# Mutational study of a minibinder against a RecO domain protein

The target was the DNA replication/recombination mediator RecO N-terminal domain-containing protein from Candidatus Colwellbacteria.

Target sequence: MIEYYTEGIVLSRDSRGELDRIVTIYTKELGKVAALTKSSRKITSKVSGHLMPGNAVRLRIVENKTVQAMDALSEKSKCDAKRLLPFLQFLDEVIPQGETDPELWDLITKTISECHLGPETYRQILNFLGFGADEMLCERCKKNEIAHFSLTDIMFLCRGCASILNLRPDEIVKI

Starting binder: SLFNALAYNIGAEDEEAVAAIWDLLVQMVESDDEEEQDRLEEEIYRRMEELAEKHGVSLDLIYIFQ

Predicted complex (target, then binder):
Amino acid sequence: MIEYYTEGIVLSRDSRGELDRIVTIYTKELGKVAALTKSSRKITSKVSGHLMPGNAVRLRIVENKTVQAMDALSEKSKCDAKRLLPFLQFLDEVIPQGETDPELWDLITKTISECHLGPETYRQILNFLGFGADEMLCERCKKNEIAHFSLTDIMFLCRGCASILNLRPDEIVKI
Amino acid sequence: SLFNALAYNIGAEDEEAVAAIWDLLVQMVESDDEEEQDRLEEEIYRRMEELAEKHGVSLDLIYIFQ
Repeated sequence: MIEYYTEGIVLSRDSRGELDRIVTIYTKELGKVAALTKSSRKITSKVSGHLMPGNAVRLRIVENKTVQAMDALSEKSKCDAKRLLPFLQFLDEVIPQGETDPELWDLITKTISECHLGPETYRQILNFLGFGADEMLCERCKKNEIAHFSLTDIMFLCRGCASILNLRPDEIVKI
Repeated sequence: SLFNALAYNIGAEDEEAVAAIWDLLVQMVESDDEEEQDRLEEEIYRRMEELAEKHGVSLDLIYIFQ
């Protein structure tokens, strides 16, 4: 059994069965992790309320056969959820699991704190992760004009190609 | 996330159902009421189960392969 205390940003939360959840958290000390939380009707288990997507958290993670989030305290984001959720989804797709990066941590926490959720932030993060957003061509037509990034296909697209592919608003982000 | 995996597996079919689930996710994150959050989460999962069954997709399997 290994025990960790760390800050984190909750990226996503998925139900598993009636009482259990899988929570994906970008953490300062462990990078991106997926952790099991058990939802109980017992009043002492309030961890699930703290682990809402977008919350900044301080939590205890326990690793044995599974990775579990045991104790959490949280601060809810003040950002508009319609802008925040696509950003969290983007982070979940592009950040490698388990890699720590103090500069990326600072960028992400500042972005959420200040709610700077525009295209320039998406470009900045993509460049930080090595995608080369400033030097990429549209990966479908090779035109030197980038307007979108596909979350499902992990590719850069111009406006025309994004339109032709008929991607849903939840499948792409403007960059 | 399970939502993204499901949406990817069914492609462009049922865009209205996918959009409705997304709207519920937004409402859940906007909510300050724990009881409302729990109801929305349950409804989201129920809708994802229905959509997965309609398209022959196993929610458990696609989550494992994430």

All structures and outcomes here were predicted by computation and judged at the interface, not measured.

## 1. N4V/G11E/Q27R/R39E

The mutant N4V/G11E/Q27R/R39E ranked far worse than the starting design, which remained the baseline. Binder N4 had hydrogen-bonded to target Q89, and G11 had made a backbone hydrogen bond to target R168, while Q27 and R39 had no lasting partners. The mutant could not be placed reliably on the target. Valine's nonpolar side chain or the loss of a flexible loop glycine may have contributed.

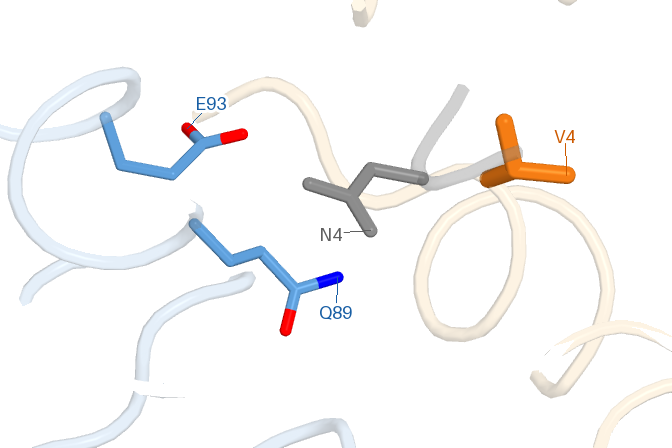
N4V overlaid on the baseline pose, with the old side chain gray, the new one orange, and target Q89 and E93 blue. Only one of the repeated predictions is pictured each time, with dashes for its possible hydrogen bonds; the text follows the consensus of the predictions, so the two can differ.

## 2. A12E/E15Y/V29L/D32Y

With A12E/E15Y/V29L/D32Y, predicted affinity fell sharply. Binder V29 had rested against target A81 and made a backbone hydrogen bond to target K76, which also formed a salt bridge with binder D32. A12 and E15 had made little or no contact. No dependable binding mode emerged, perhaps partly because tyrosine could not replace the charge facing the lysine.

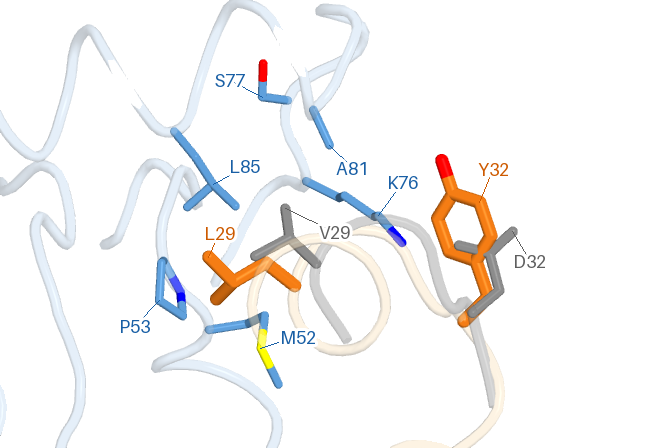
V29L and D32Y overlaid on the baseline pose, with target P53, K76, A81 and L85.

## 3. Y63M

Y63M was predicted to bind much worse. Binder Y63, in helix 4, had lain against target I22, and with methionine there the binder's placement became uncertain. Since this mutation stood alone, it suggested that a flexible hydrophobic chain could not substitute for tyrosine's flat ring, its hydroxyl, or both.

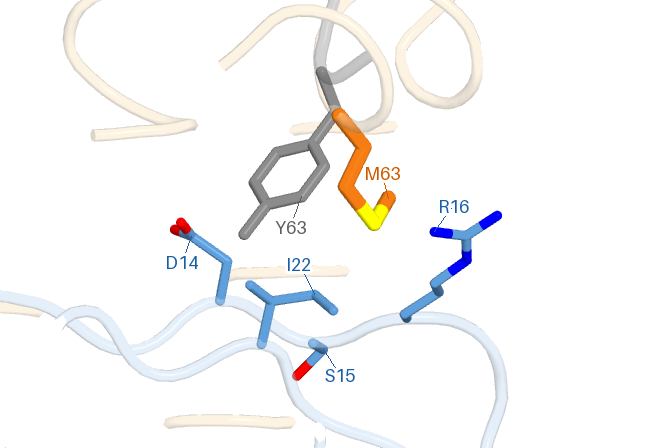
Y63M overlaid on the baseline pose, with target D14, S15, R16 and I22.

## 4. Y8E/N9Q

Y8E/N9Q ranked better and became the baseline. In helix 1, binder Y8 had leaned on target T152, whereas E8 sat near the like charge of target E93. Position 9 had no regular partner before or after. These local changes did not explain the gain, although elsewhere binder V26 acquired a contact with target K82.

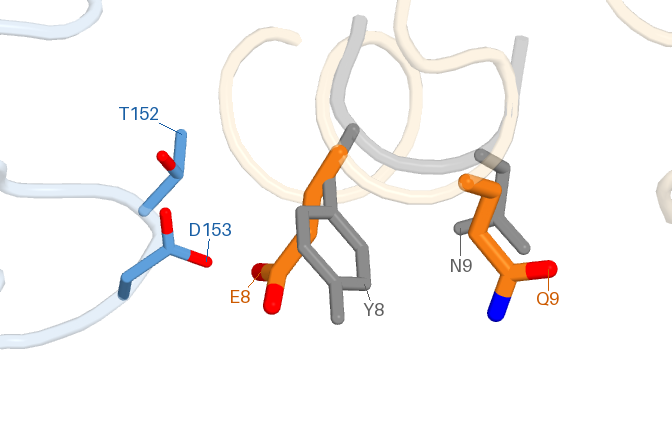
Y8E and N9Q, with target T152 and D153.

## 5. F3Y/E15R/E30D/Y63L

The predicted effect of F3Y/E15R/E30D/Y63L was strongly negative. Binder F3, E30 and Y63 had rested against target D170, A81 and I22, respectively, and binder E15 had grazed target R168. The mutant had no well-defined position. Losing Y63 was a plausible cause, given Y63M, though an arginine at position 15 might also have repelled target R168.

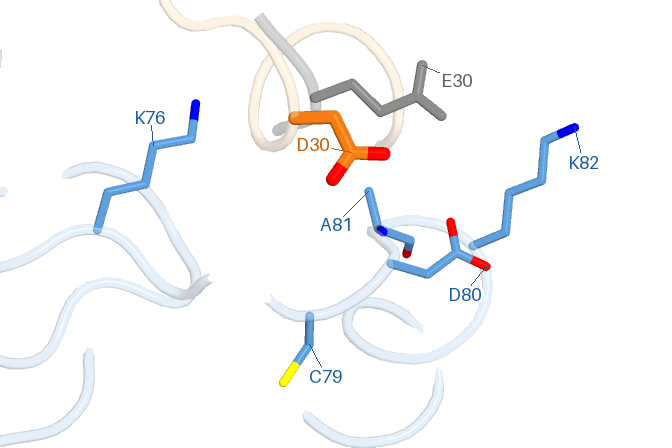
E30D overlaid on the baseline pose, with target K76, D80, A81 and K82.

## 6. W22F

W22F raised predicted affinity and was carried forward. In helix 2, binder W22 had spread across target L85, P86, Q89 and D170. Phenylalanine kept L85 and P86, gave up the others and reached target K82. The smaller, wholly nonpolar ring probably fitted this face of the target helix better, even though binder F3 lost its contact with target D170.

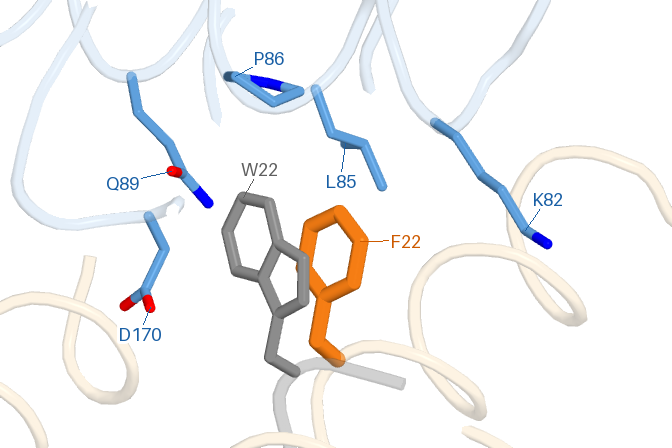
W22F, with target K82, L85, P86, Q89 and D170.

## 7. E13K/V29K/E30S/E41W

E13K/V29K/E30S/E41W ranked far below the baseline. Binder E41 had formed salt bridges with target R13 and R21, and binder V29 had nestled among target P53, A81 and L85. E30 had contacted target K76 and A81, while E13 had no stable partner. The complex could not be modelled with confidence. Removing the arginines' counter-charge and putting lysine on a nonpolar patch were both likely liabilities.

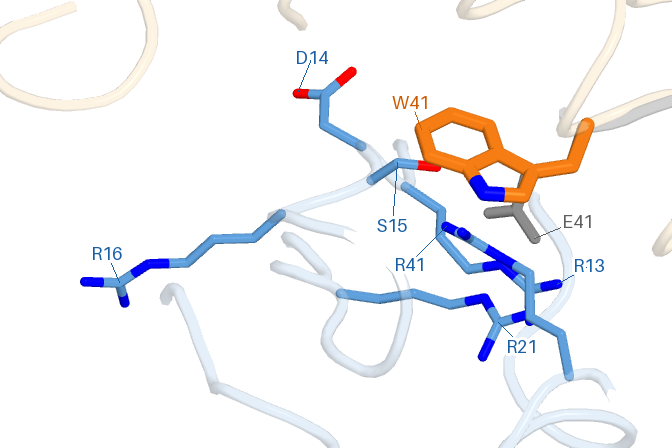
E41W overlaid on the baseline pose, with target R13, S15, R16, R21 and R41.

## 8. A7G/M28K

Predicted affinity dropped steeply with A7G/M28K. Binder M28 had lain against target M52, and A7 had brushed target R168 and D170. The mutant adopted a different pose, with K28 hydrogen-bonded to target Q68 and G7 just reaching target L73. Loss of the methionine pairing, or glycine's tendency to loosen a helix, may have disfavored the original arrangement.

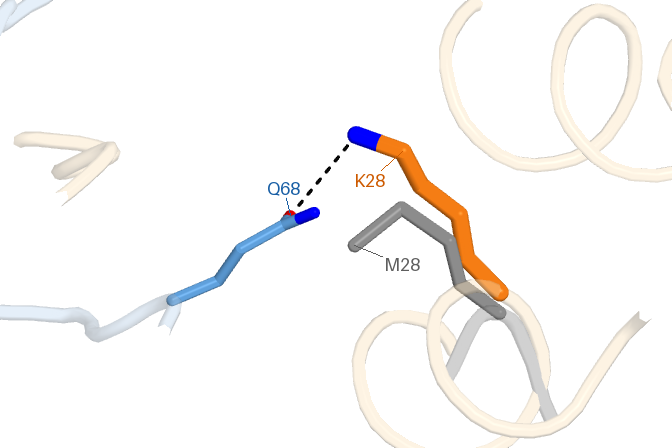
M28K with target Q68, the old binder overlaid on the mutant's pose.

## 9. L2V/F3N

L2V/F3N had a large negative predicted effect. Binder L2 had held target D14 through packing and a backbone hydrogen bond, and F3 had touched the same residue lightly. No reliable pose was found for the mutant. Both new side chains were smaller and less suited to a helix, which may have unsettled the start of helix 1.

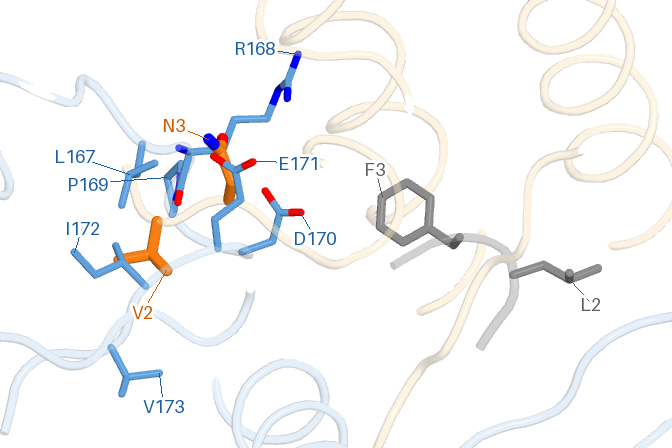
L2V and F3N overlaid on the baseline pose, with target residues L167 through V173.

## 10. E8Y/E13L

The mutant E8Y/E13L was predicted to bind far worse. In this baseline, binder E8 lay against target T152, while loop residue E13 had no consistent contact. The mutant's placement was uncertain, which the contacts did not explain. Restoring tyrosine undid part of an earlier favorable pair, but the starting design had accommodated Y8, so E13L may also have mattered.

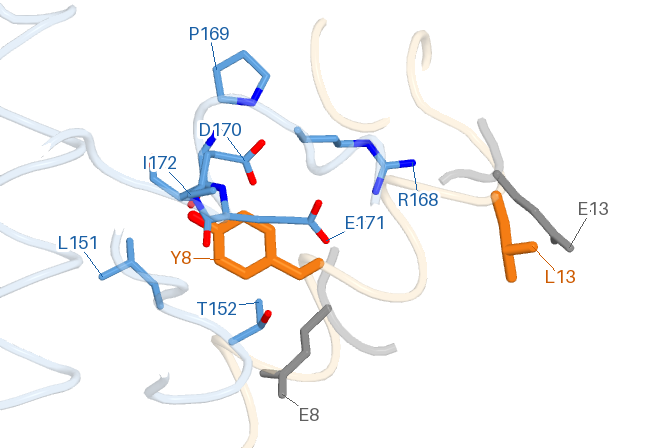
E8Y and E13L overlaid on the baseline pose, with target L151, T152, R168 and D170.

## 11. F3V/E13Q/E34K

F3V/E13Q/E34K ranked much worse. Binder E34 had only skimmed target G49, whereas K34 hydrogen-bonded to the backbone of target I43 and S45. V3 and Q13 had no steady partners. Although binder L25 gained contact with target L85, binder F22 lost target L85 and P86, and binder D38 lost its salt bridge to target R21. The new interactions apparently did not repay these losses.

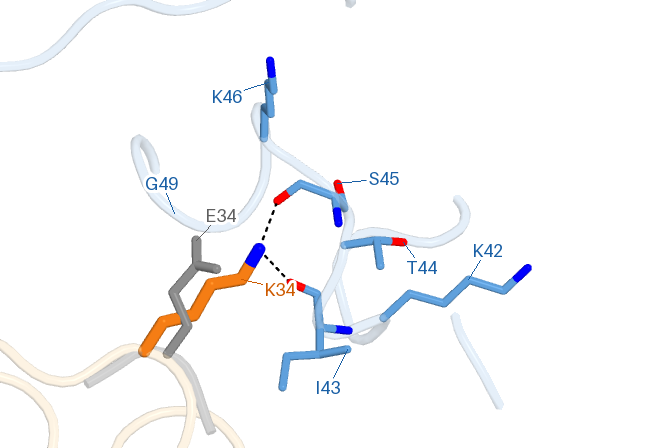
E34K, with target I43, S45 and G49.

## 12. F3N/V18Y/E30W

For F3N/V18Y/E30W, predicted affinity fell a long way. Binder E30 had contacted target A81 and made a backbone hydrogen bond to target K76, despite lying near the acidic target D80. Binder F3 had made only a glancing contact, and V18 no persistent one. The mutant lacked a trustworthy pose, so added aromatic bulk or the loss of F3 may have outweighed any relief of repulsion.

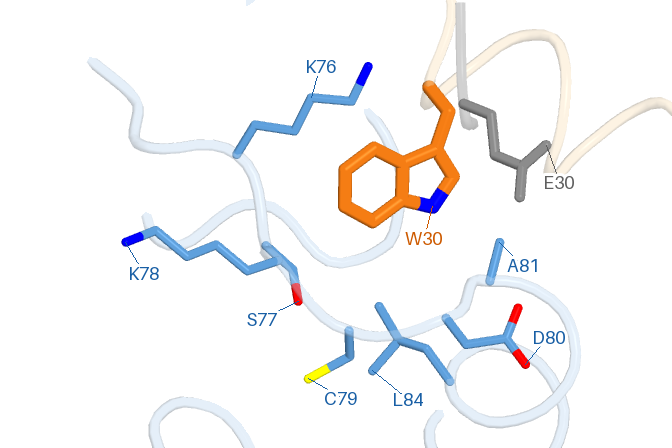
E30W overlaid on the baseline pose, with target K76, D80, A81 and L84.

## 13. A7G/E13M/Y63K

The predicted effect of A7G/E13M/Y63K was heavily negative. Binder Y63 had rested on target R16 and I22, A7 had lightly met target R168 and D170, and E13 had no fixed partner. The mutant could not be positioned with confidence. Lysine removed the ring and could have repelled target R16, though A7G had also appeared in an earlier unfavorable mutant.

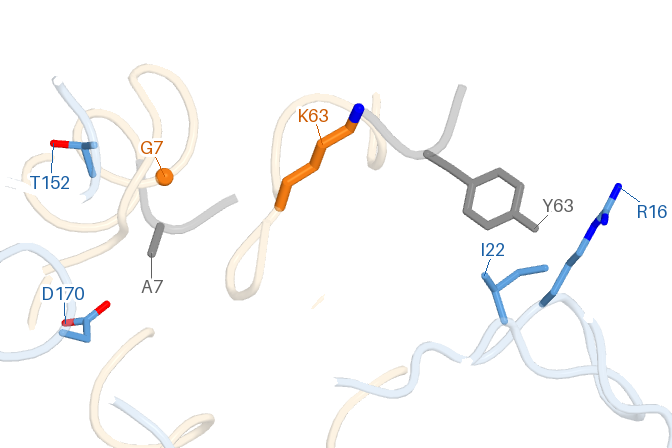
Y63K and A7G overlaid on the baseline pose, with target R16, I22, T152 and D170.

## 14. N4R/A12P/A19E

N4R/A12P/A19E was predicted to bind better and became the baseline. Binder N4 had lain against target Q89, whereas R4 formed salt bridges with target E93 and D170, hydrogen-bonded to the D170 backbone and contacted target L151. Binder A12 had grazed target R168, but P12 settled against target N166. Position 19 still had no regular partner.

Nearby, binder I10 gained packing and a backbone hydrogen bond with target R168, and binder E15 met target P169. Binder E8, V29 and Y63 lost their packing with target T152, A81 and R16, respectively. Arginine's reach toward acidic residues and a loop stiffened by proline could each have helped, but neither was tested alone.

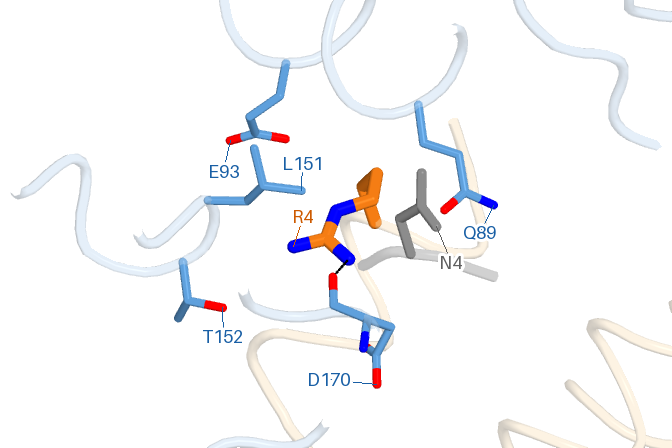
N4R, with target Q89, E93, L151, T152 and D170.

## 15. E8V/D23E/E42D/Y45E

Predicted affinity rose with E8V/D23E/E42D/Y45E, and these mutations were kept. In helix 3, binder Y45 had scarcely reached target S15, whereas E45 lay along target R16, formed a salt bridge with it and hydrogen-bonded to the backbone of target G17. Binder D42 paired with target R41, where E42 had lacked a partner. V8 brushed target T152 and removed a like charge near target E93, while position 23 stayed unengaged.

Binder E49 and L59 also engaged target R16, and binder E41 met target S15. The backbone hydrogen bond from binder E30 to target K76 was lost, as was the salt bridge from binder D38 to target R21. Better charge matching probably contributed, though no single mutation could be credited.

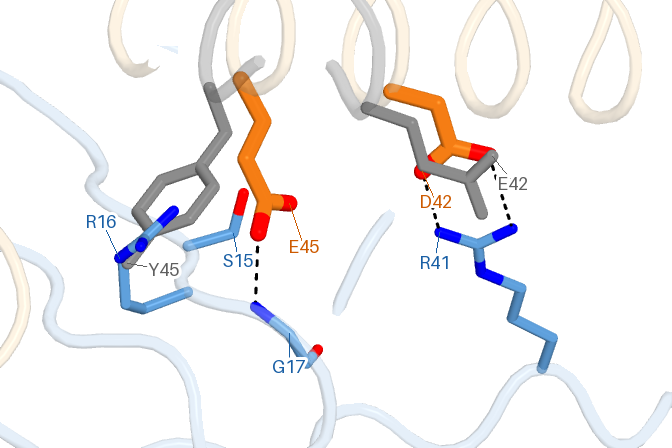
Y45E and E42D, with target S15, R16, G17 and R41.

## The final design and the target's preferences

The best design was mutant 15, which ranked far better than the start and had a confidently predicted interface. It carried N4R/Y8V/N9Q/A12P/A19E/W22F/D23E/E42D/Y45E.

Final binder: SLFRALAVQIGPEDEEAVEAIFELLVQMVESDDEEEQDRLEDEIERRMEELAEKHGVSLDLIYIFQ

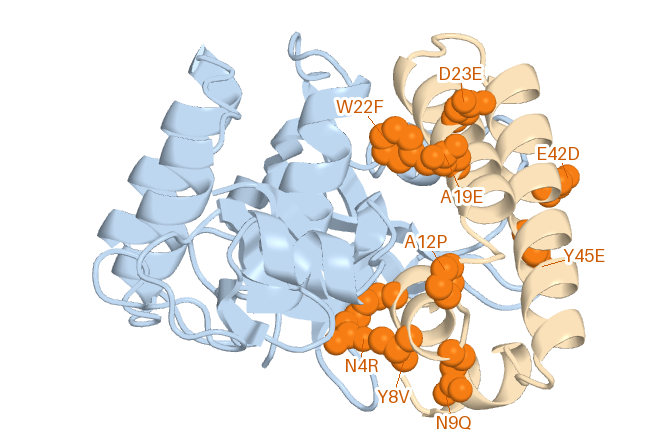
The final complex, with the target pale blue, the binder pale orange and side chains that differ from the start as orange spheres.

The predictions favored a nonpolar face on helix 2, with binder F22, L25, V26, M28 and V29 covering target M52, P53, A81, K82, L85 and P86. Phenylalanine was preferred to tryptophan at position 22. At position 63 they favored tyrosine, which in the final model lay against target D14, S15, R16, L19 and I22 and hydrogen-bonded to the target backbone. Only these two preferences rested on single mutations.

Around these contacts, the favored designs matched the target's charges. Acidic binder D32 faced target K76, E41 faced target R13 and R21, D42 faced target R41, and E45, E49 and D60 surrounded target R16. Basic binder R4 paired with target E93. Backbone hydrogen bonds tied binder L2 to target D14, and binder A7, I10 and G11 to target R168.

The predictions disfavored replacing Y63. Less certainly, because the mutations came in groups, they also argued against lysine at binder position 28 or 29, removal of the acids at 32 or 41, glycine at 7, and smaller side chains at 2 and 3. New polar contacts appeared to be a poor trade when they came with the loss of F22's nonpolar packing.